Our target was a chemotaxis response regulator protein-glutamate methylesterase from Burkholderiales, possibly just one domain of it. We began with a nanobody that the model could not place on it with any confidence. Every structure and outcome here was computed, and none was measured in an assay.

The target sequence: MGFRAYIVEDSVTIRDNLKEALKELADVEALGEADTEQEGKDWLLSHAEQWDIAIVDLFLREGSGLNVLEACRRRRPQQKMVVLSNHATREIRWRCAQLGADAVFDKSTEIDALMTWCRREQQRRATAGGVTEPGGAGARSGLH

The starting nanobody: EVQLVESGGGLVQAGGSLRLSCVASGIISNLEFMAWYRQPPGNERDWVATILGGSTKYADSVKGRFTVSRDNAKNTLYLQMNSLEPEDTATYYCWDELRHIWGQGTLVTVSS

Co-folded model of the target and the binder:
């Protein structure tokens, strides 16, 4: 069971290619997608315990991916928000970070970096949560 | 702090042209992700156009008639409006997508 992703991106072609690459290259399964800000916000907030990574484009047909980031700013530490944008300039990267993005990738040059990042994040989580034996009843076992 | 001030609105005959300006104060290099909206009298704000870097998107109702551009040296976003129609009558607002800040608005009235 790899990471579960949700994709906020209005291009059908980019969504389809991204879903295939995530599955084949990073062992990430897409739970679904949205093509607008409002749909993306609604799904991510109402399914807060079901997704590990949200991949968000800033330049949407309706609304802005920055509003999706802002809406999901308060989330569980294991939930990651990643921006994928055609214009990942220094200022945009900085603003995304202020709004709680865990990473920003350029859509045209950094798709491989996104896949590598996803694999590293899965490894990081598996190592931190690698429990070979259940703890006692009711005990909160910290492995971090 | 950041403020956006629109100008250039006014009364114009149908078929005419106007150029709106949106001047950003307190922003030195950050008109990269901006939008224009308009609010017709008694209605909700409607999206008009967005610019991100060198890319633009336009609402279908304004495609081919309106053009967004910017002058980074003047921290100014422009909306060139050609072939104006009475349906274009609205208060026009610029919007900073990065900071979620609205301008004050400028009224455009297109008479038939």
């Amino acid at each position: 069971m790899g990471f579960r992703a949700y994709i906020v991106e209005d291009s059908v072609t980019i969504r389809d290619n991204l879903k295939e690459a995530l599955k084949e290259l990073a062992d990430v399964e897409a739970l679904g997608e949205a093509d607008t800000e409002q749909e993306g916000k609604d799904w991510l907030l109402s399914h807060a315990e079901q997704w590990d990574i949200a991949i968000v484009d800033l330049f949407l047909r309706e609304g802005s991916g920055l509003n999706v980031l802002e809406a999901c700013r308060r989330r569980r530490p294991q939930q990651k928000m990643v921006v994928l944008s055609n214009h990942a300039t220094r200022e945009i990267r900085w603003r995304c970070a202020q709004l709680g993005a865990d990473a920003v990738f350029d859509k045209s040059t950094e798709i491989d970096a996104l896949m590598t990042w996803c694999r590293r994040e899965q490894q990081r989580r598996a190592t931190a949560g690698g429990v070979t034996e259940p703890g006692g009843a009711g005990a909160r076992s910290g492995l971090h | 702090e950041v403020q956006l001030v629109e100008s250039g609105g006014g009364l114009v005959q149908a078929g005419g042209s106007l150029r709106l300006s949106c001047v950003a104060s307190g922003i030195i290099s950050n008109l990269e992700f901006m939008a224009w909206y308009r609010q017709p009298p008694g209605n909700e704000r409607d999206w008009v156009a967005t610019i991100l870097g060198g890319s633009t998107k336009y609402a279908d109702s304004v495609k081919g008639r309106f053009t967004v551009s910017r002058d980074n040296a003047k921290n100014t976003l422009y909306l060139q409006m050609n072939s104006l129609e009475p349906e274009d009558t609205a208060t026009y607002y610029c919007w900073d997508e990065l900071r979620h800040i609205w301008g004050q608005g400028t009224l455009v009235t297109v008479s038939s």

Residues are numbered sequentially along each chain, not by an antibody scheme. Each step was made on the best design so far, the current lead, and compared with it.

## Step 1: N30S+L52K

We opened with N30S in CDR1 and L52K in CDR2, where neither old residue had a known partner. The model suggested that the pair left affinity lower than before. The variant had no reliable pose either, so contacts could not explain the drop. The starting design stayed.

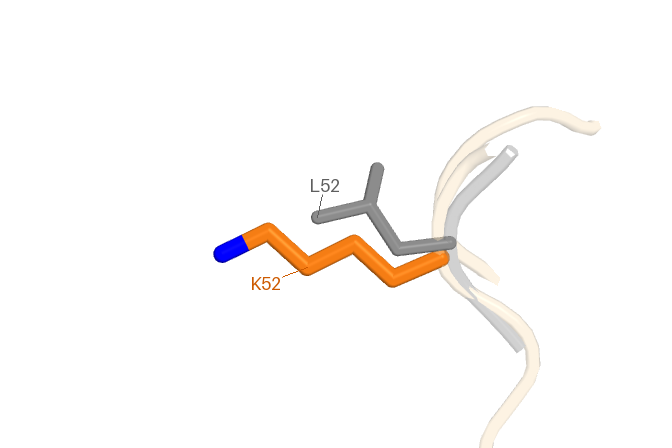
L52K, with the old binder laid onto the new pose and no target residue near enough to draw; close-ups show old side chains in gray, new ones in orange and target residues in blue. Each close-up shows one of several predicted models, with close polar atoms joined by dashes; some don't hold up in repeat predictions, and the text doesn't count them.

## Step 2: E32V+L98F

Next came E32V in CDR1 and L98F in CDR3, again at positions with no assignable contacts. Predicted affinity was reduced. Trading a charge for a hydrophobic group and enlarging a leucine produced no settled complex, and we could not tell which swap cost more. Both were dropped.

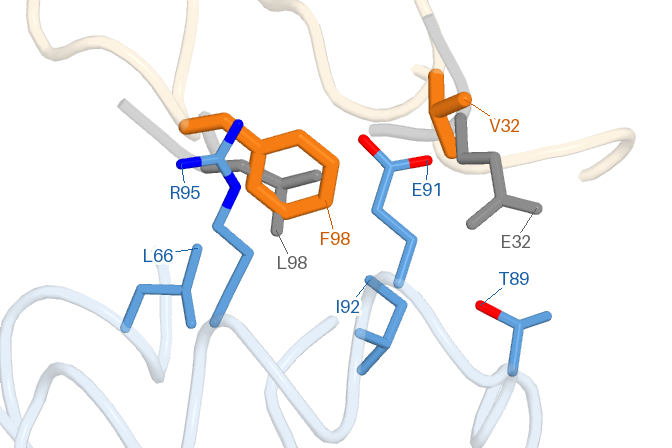
L98F and E32V, with target residues L66, T89, E91, I92 and R95.

## Step 3: G53V

G53V put a branched side chain on a CDR2 glycine that had no established contacts. It seemed from the model that affinity stayed about where it was. The valine did pack against the target's H87, but that apparently added little, and the glycine was retained.

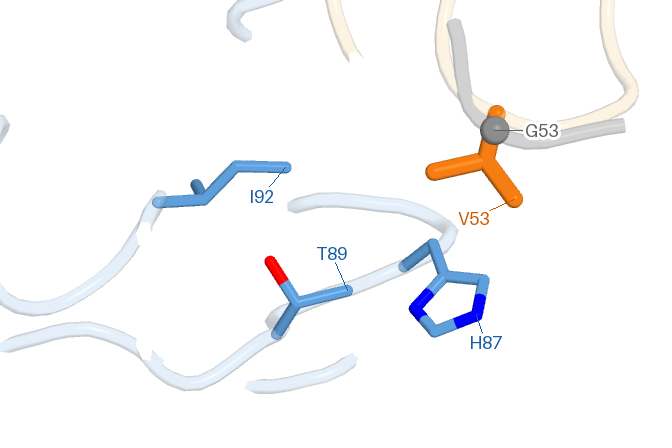
G53V, with target residues H87, T89 and I92.

## Step 4: S55D+L98M

S55D lay in CDR2 and L98M in CDR3, with the current lead still lacking a dependable pose. The variant was predicted to bind more tightly, and it became the current lead.

The binder's D55 packed on the target's F59 and H87 and hydrogen-bonded to H87. Its M98 lay against the target's helical I92 and R95, with a backbone hydrogen bond to R95. Aspartate is a good acceptor for a histidine, while flexible methionine can mold itself to an isoleucine and an arginine's stem. Either swap, or both, may have settled the pose.

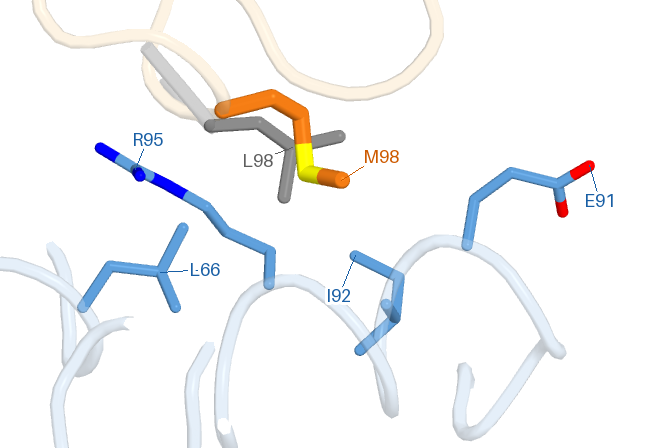
L98M, with target residues L66, E91, I92 and R95.

## Step 5: H100N

H100N changed a CDR3 histidine that hydrogen-bonded to the target's N67 and E70. By the prediction, this mutant should bind more avidly than the current lead, so we carried it forward.

The asparagine gave up those bonds and only grazed the target's R95. Elsewhere, the binder's W47 gained packing on target R61, and its W95 on target S64. Perhaps releasing the histidine let the nanobody sit better as a whole. A hydrogen bond is not automatically worth keeping.

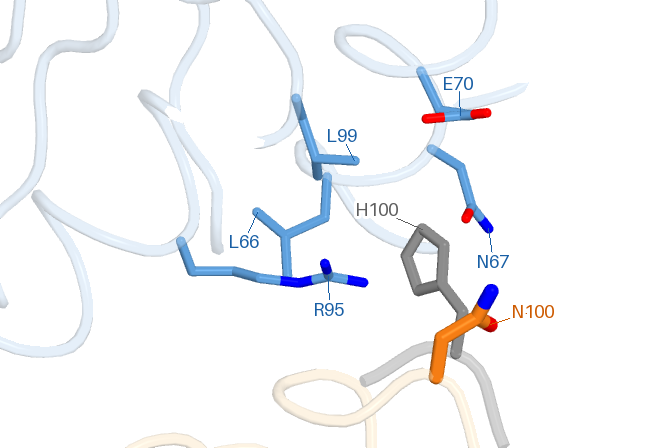
H100N, with target residues L66, N67, E70, R95 and L99.

## Step 6: N100E

N100E then placed a negative charge where the asparagine had brushed target R95. The model suggested that this left affinity lower than before.

The glutamate formed a salt bridge with R95, but also came close to the target's negatively charged E70. Binder D55 stopped packing on target H87, and binder W95 on target S64. Repulsion and lost packing probably outweighed the bridge. The asparagine stayed.

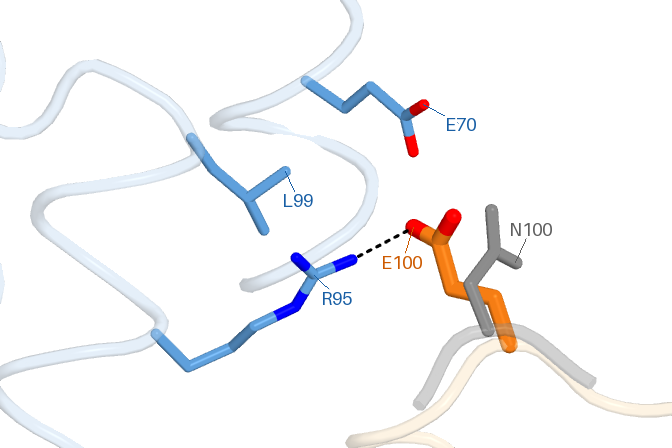
N100E, with target residues E70, R95 and L99.

## Step 7: S29T+L52V

S29T altered a CDR1 residue with no steady contact, and L52V shortened a leucine resting on the target's F59 and H87. Computed affinity was essentially unchanged. The threonine found no partner, and the valine reached the same rings as the leucine, suggesting that a smaller hydrophobic group could do that job. The current lead stood.

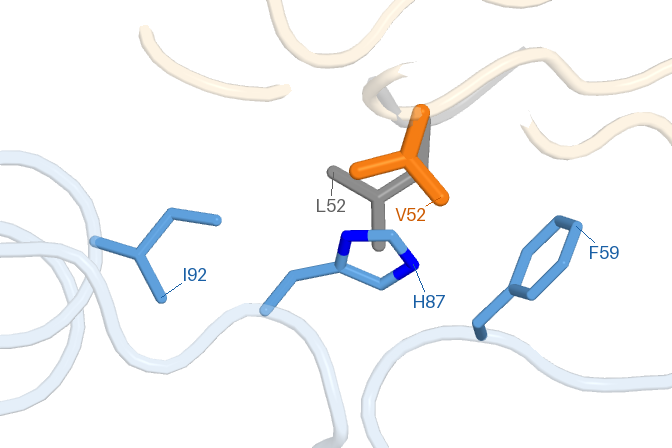
L52V, with target residues F59, H87 and I92.

## Step 8: F33P+K57Y+R99I+N100S

This step combined F33P, K57Y, R99I and N100S. The binder's F33 had packed on target L58 and L66. Its K57 had made a salt bridge with target D10, hydrogen-bonded to the backbone of F59, and packed on F59 and L60. Binder R99 and N100 had only skimmed target R95.

The model indicated far lower affinity, and the complex lost its defined pose. Removing the lysine's charge or replacing an aromatic ring with backbone-constraining proline could each have done harm, but the swaps could not be separated. None was kept.

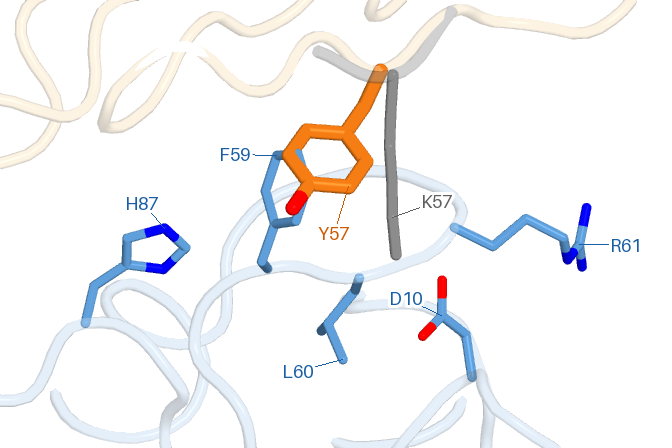
K57Y, with the variant laid onto the earlier design's pose, beside target residues D10, F59, L60, R61 and H87.

## Step 9: L52F+T56V

L52F and T56V both fell in CDR2, where the leucine packed on target F59 and H87 and the threonine barely reached F59. The variant was predicted to bind more tightly and took over as the current lead.

The new residues had the same partners as the old. Binder N100 gained packing on target R95, while binder D55 lost its hydrogen bond and packing with target H87, and binder W95 its packing on target S64. A phenyl ring may fit the target's rings better than leucine, but the contacts did not clearly explain the gain, and T56V may have shared in it.

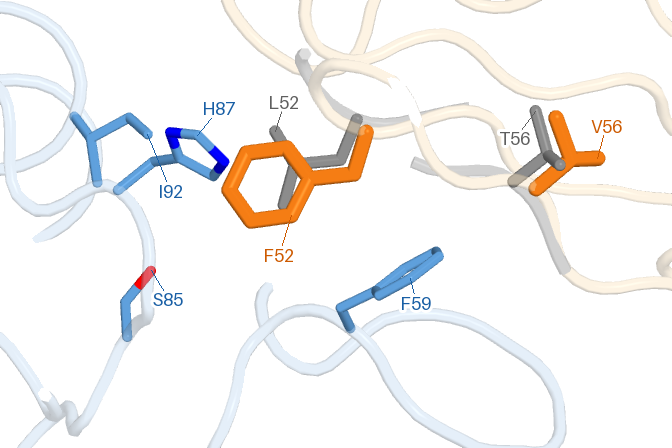
L52F and T56V, with target residues F59, S85, H87 and I92.

## Step 10: I28T+F33Y+G54D+E97P

Here the swaps were I28T, F33Y, G54D and E97P. The binder's I28 and G54 had no steady contacts, and F33 packed on target L58 and L66. Its E97 hydrogen-bonded to target S64 and made a backbone hydrogen bond with target R95. The mutant was expected to bind more avidly, and all four swaps went forward.

Binder Y33 hydrogen-bonded to the target's S64 and the backbone of L58, while packing on S64 and L66. The proline only brushed S64 and L66, and binder T28 and D54 found no steady partners. The framework's Y37 and W47 gained hydrogen bonds to the backbone of target G63 and R61, respectively, and binder D55 recovered its bond to target H87. Some packing was lost: binder W47 on target G63, K57 on target L60, and N100 on target R95.

Tyrosine plausibly suited this loop by keeping a ring and adding a hydroxyl for its exposed polar groups, though no variant isolated that effect.

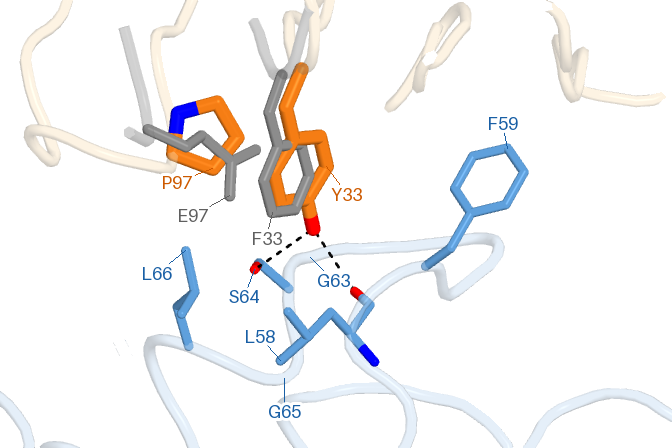
F33Y and E97P, with target residues L58, F59, G63, S64, G65 and L66.

## Step 11: F52T+P97A

F52T replaced a ring that by now packed on target L58, F59, H87 and I92, at a position with a backbone hydrogen bond to H87. P97A replaced the proline lightly touching target S64 and L66.

The model suggested that affinity fell far below that of the current lead, and no dependable pose remained. Threonine probably covered too little of this largely hydrophobic patch, and alanine may have loosened CDR3. Both were discarded.

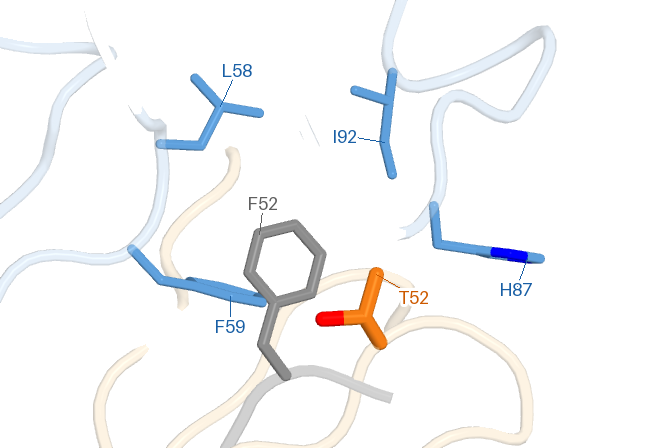
F52T, with target residues L58, F59, H87 and I92.

## Step 12: K57F

K57F acted alone on the lysine that formed a salt bridge with target D10, hydrogen-bonded to the F59 backbone, and packed on F59 and R61. Predicted affinity was sharply reduced.

The phenylalanine kept only the packing on F59. Binder W47 also lost its bond to the target's R61 backbone, and binder D55 its packing on target F59. Lysine offers a hydrocarbon stem with a charged, hydrogen-bonding tip, and a ring could presumably stand in only for the stem. That reading also fitted step 8, and the lysine stayed.

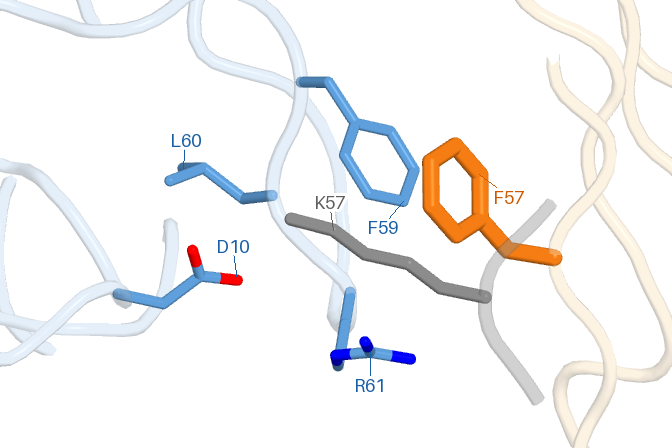
K57F, with target residues D10, F59, L60 and R61.

## Step 13: F52Q+Y58W

F52Q returned to the ring lying across target L58, F59, H87 and I92, while Y58W enlarged a binder tyrosine that just touched target R61. It seemed from the model that affinity ended up lower.

The tryptophan made a backbone hydrogen bond to R61. The glutamine still packed on F59 and H87, but lost L58, I92 and the backbone bond to H87. That narrower, more polar contact was the likelier cause, and we kept neither swap.

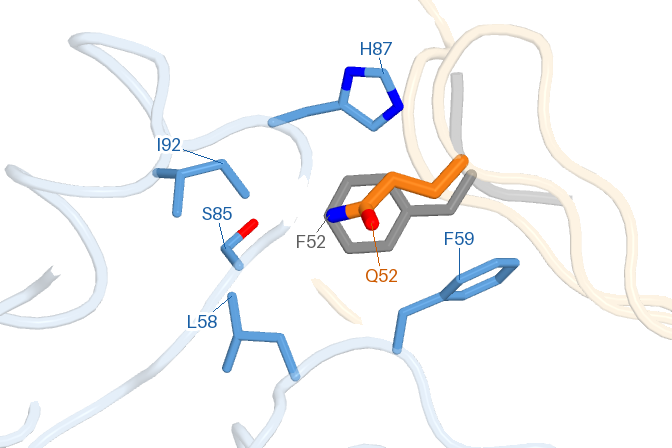
F52Q, with target residues L58, F59, S85, H87 and I92.

## Step 14: F52D+M98Y

F52D put a charge in place of the same ring. M98Y changed the methionine that packed on target E91, I92 and R95 and made a backbone hydrogen bond to R95.

The variant was predicted to bind far less tightly, and the model could no longer place it reliably. Burying aspartate against hydrophobic residues is costly, and a rigid tyrosine may have fitted the helix poorly. Either could account for the result, and the current lead stood.

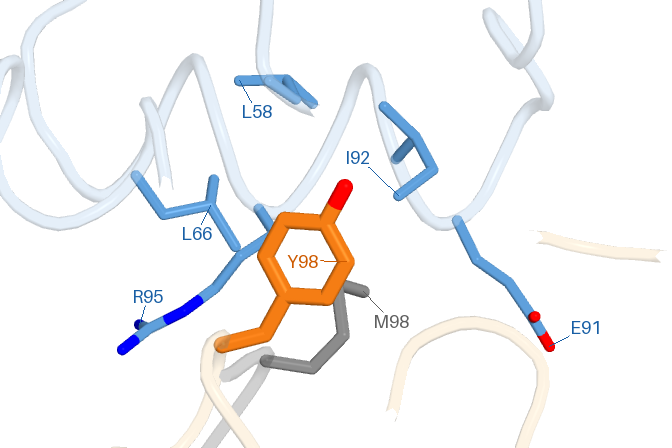
M98Y, with the variant laid onto the earlier design's pose, beside target residues L58, L66, E91, I92 and R95.

## Step 15: F52L+W95F

F52L restored the original leucine over the target's F59 and H87 patch, and W95F shrank the CDR3 tryptophan packed on target G63 and S64. By the prediction, this mutant should bind much less avidly.

The leucine kept F59, H87 and the backbone bond, but missed L58 and I92. The new phenylalanine only grazed target N67. Although binder Y33 gained packing on target L58, the framework's Y37 and W47 lost their bonds to the target backbone. Leucine had been workable in earlier leads, so losing the broad indole may have mattered considerably, but it was not tested alone. Both swaps were dropped.

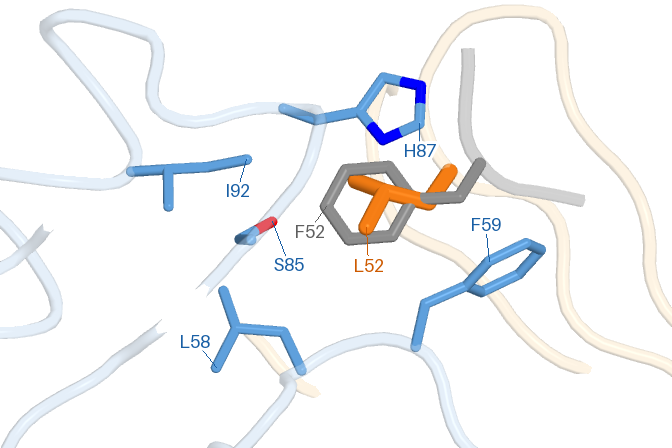
F52L, with target residues L58, F59, S85, H87 and I92.

## Step 16: T50F+D55Y+V56L+A59Y

T50F, D55Y, V56L and A59Y all enlarged CDR2 side chains. The binder's T50 and D55 had packed on target F59, with D55 also hydrogen-bonding to target H87. Binder V56 barely met that phenylalanine, and binder A59 had no steady contact.

The model suggested far lower affinity and gave no trustworthy pose. So much added bulk may have crowded the surface around target F59, though no single swap could be blamed. We kept none.

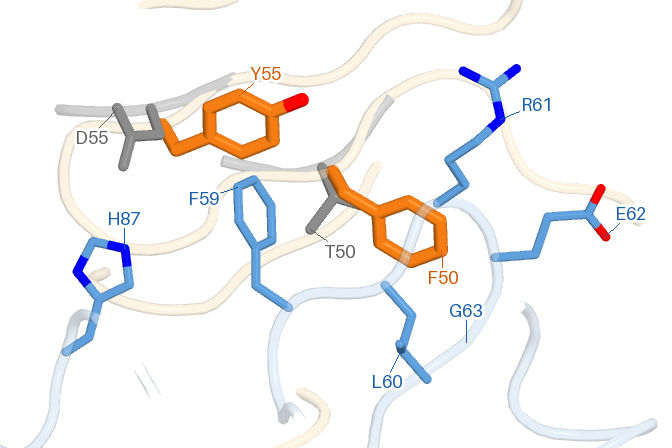
D55Y and T50F, with the variant laid onto the earlier design's pose, beside target residues F59, L60, R61, E62, G63 and H87.

## Step 17: Y33I+G53T+K57A+M98Y

This step joined Y33I, G53T, K57A and M98Y. Binder Y33 had engaged target L58, S64 and L66, and G53 had brushed target H87. Binder K57 had held target D10, F59 and R61, while M98 lay along target E91, I92 and R95.

Predicted affinity was greatly reduced, and the pose became uncertain. The tyrosine's hydroxyl, the lysine's charge and the methionine's flexibility all went at once. Step 12 made the lysine a strong suspect, without clearing the others. The current lead stood.

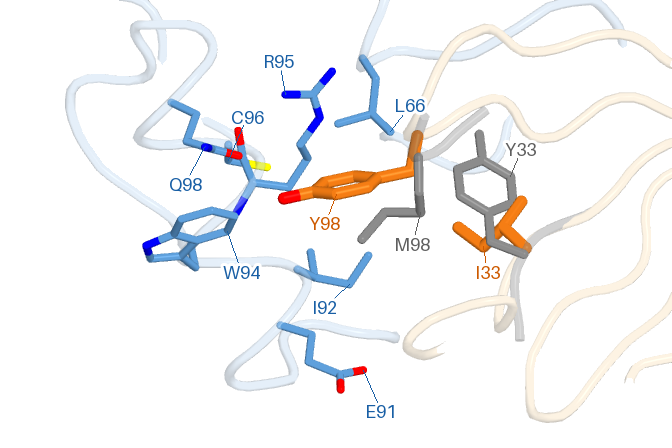
Y33I and M98Y, with the variant laid onto the earlier design's pose, beside target residues L66, E91, I92, W94, R95, C96 and Q98.

## The resulting design

The best design overall came from step 10 and carried I28T+F33Y+L52F+G54D+S55D+T56V+E97P+L98M+H100N. It was predicted to bind far better than the starting nanobody, through a confidently modelled interface.

Its sequence: EVQLVESGGGLVQAGGSLRLSCVASGITSNLEYMAWYRQPPGNERDWVATIFGDDVKYADSVKGRFTVSRDNAKNTLYLQMNSLEPEDTATYYCWDPMRNIWGQGTLVTVSS

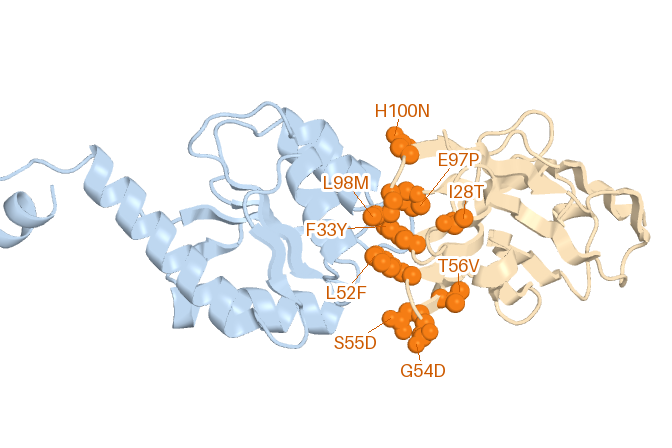
The whole final complex, with the target in pale blue, the binder in pale orange, and side chains that differ from the start as orange spheres.

## What this target wants

The predictions favored a binder that gripped the target's loop from L58 to S64 and reached across H87 to the helix bearing I92 and R95. The clearest preference was for lysine at binder position 57, pairing with target D10 while lying along F59. Position 52 did best as a phenylalanine spanning target L58, F59, H87 and I92, with compact T50 and hydrogen-bonding D55 nearby on the binder.

With less certainty, since these were only changed in combination, the predictions favored a hydroxyl-bearing ring at binder position 33, a broad tryptophan at 95 over target G63 and S64, and a flexible methionine at 98 against the helix. The framework contributed too: its Y37 and W47 hydrogen-bonded to the target's loop backbone, and its D60 formed a salt bridge with target R61.

At binder position 100, neutral asparagine was preferred to histidine or to a glutamate near target E70. The predictions argued against removing the charge at 57 and, more tentatively, against polar or charged residues at 52, aromatic rings at 98, and extra bulk elsewhere around target F59.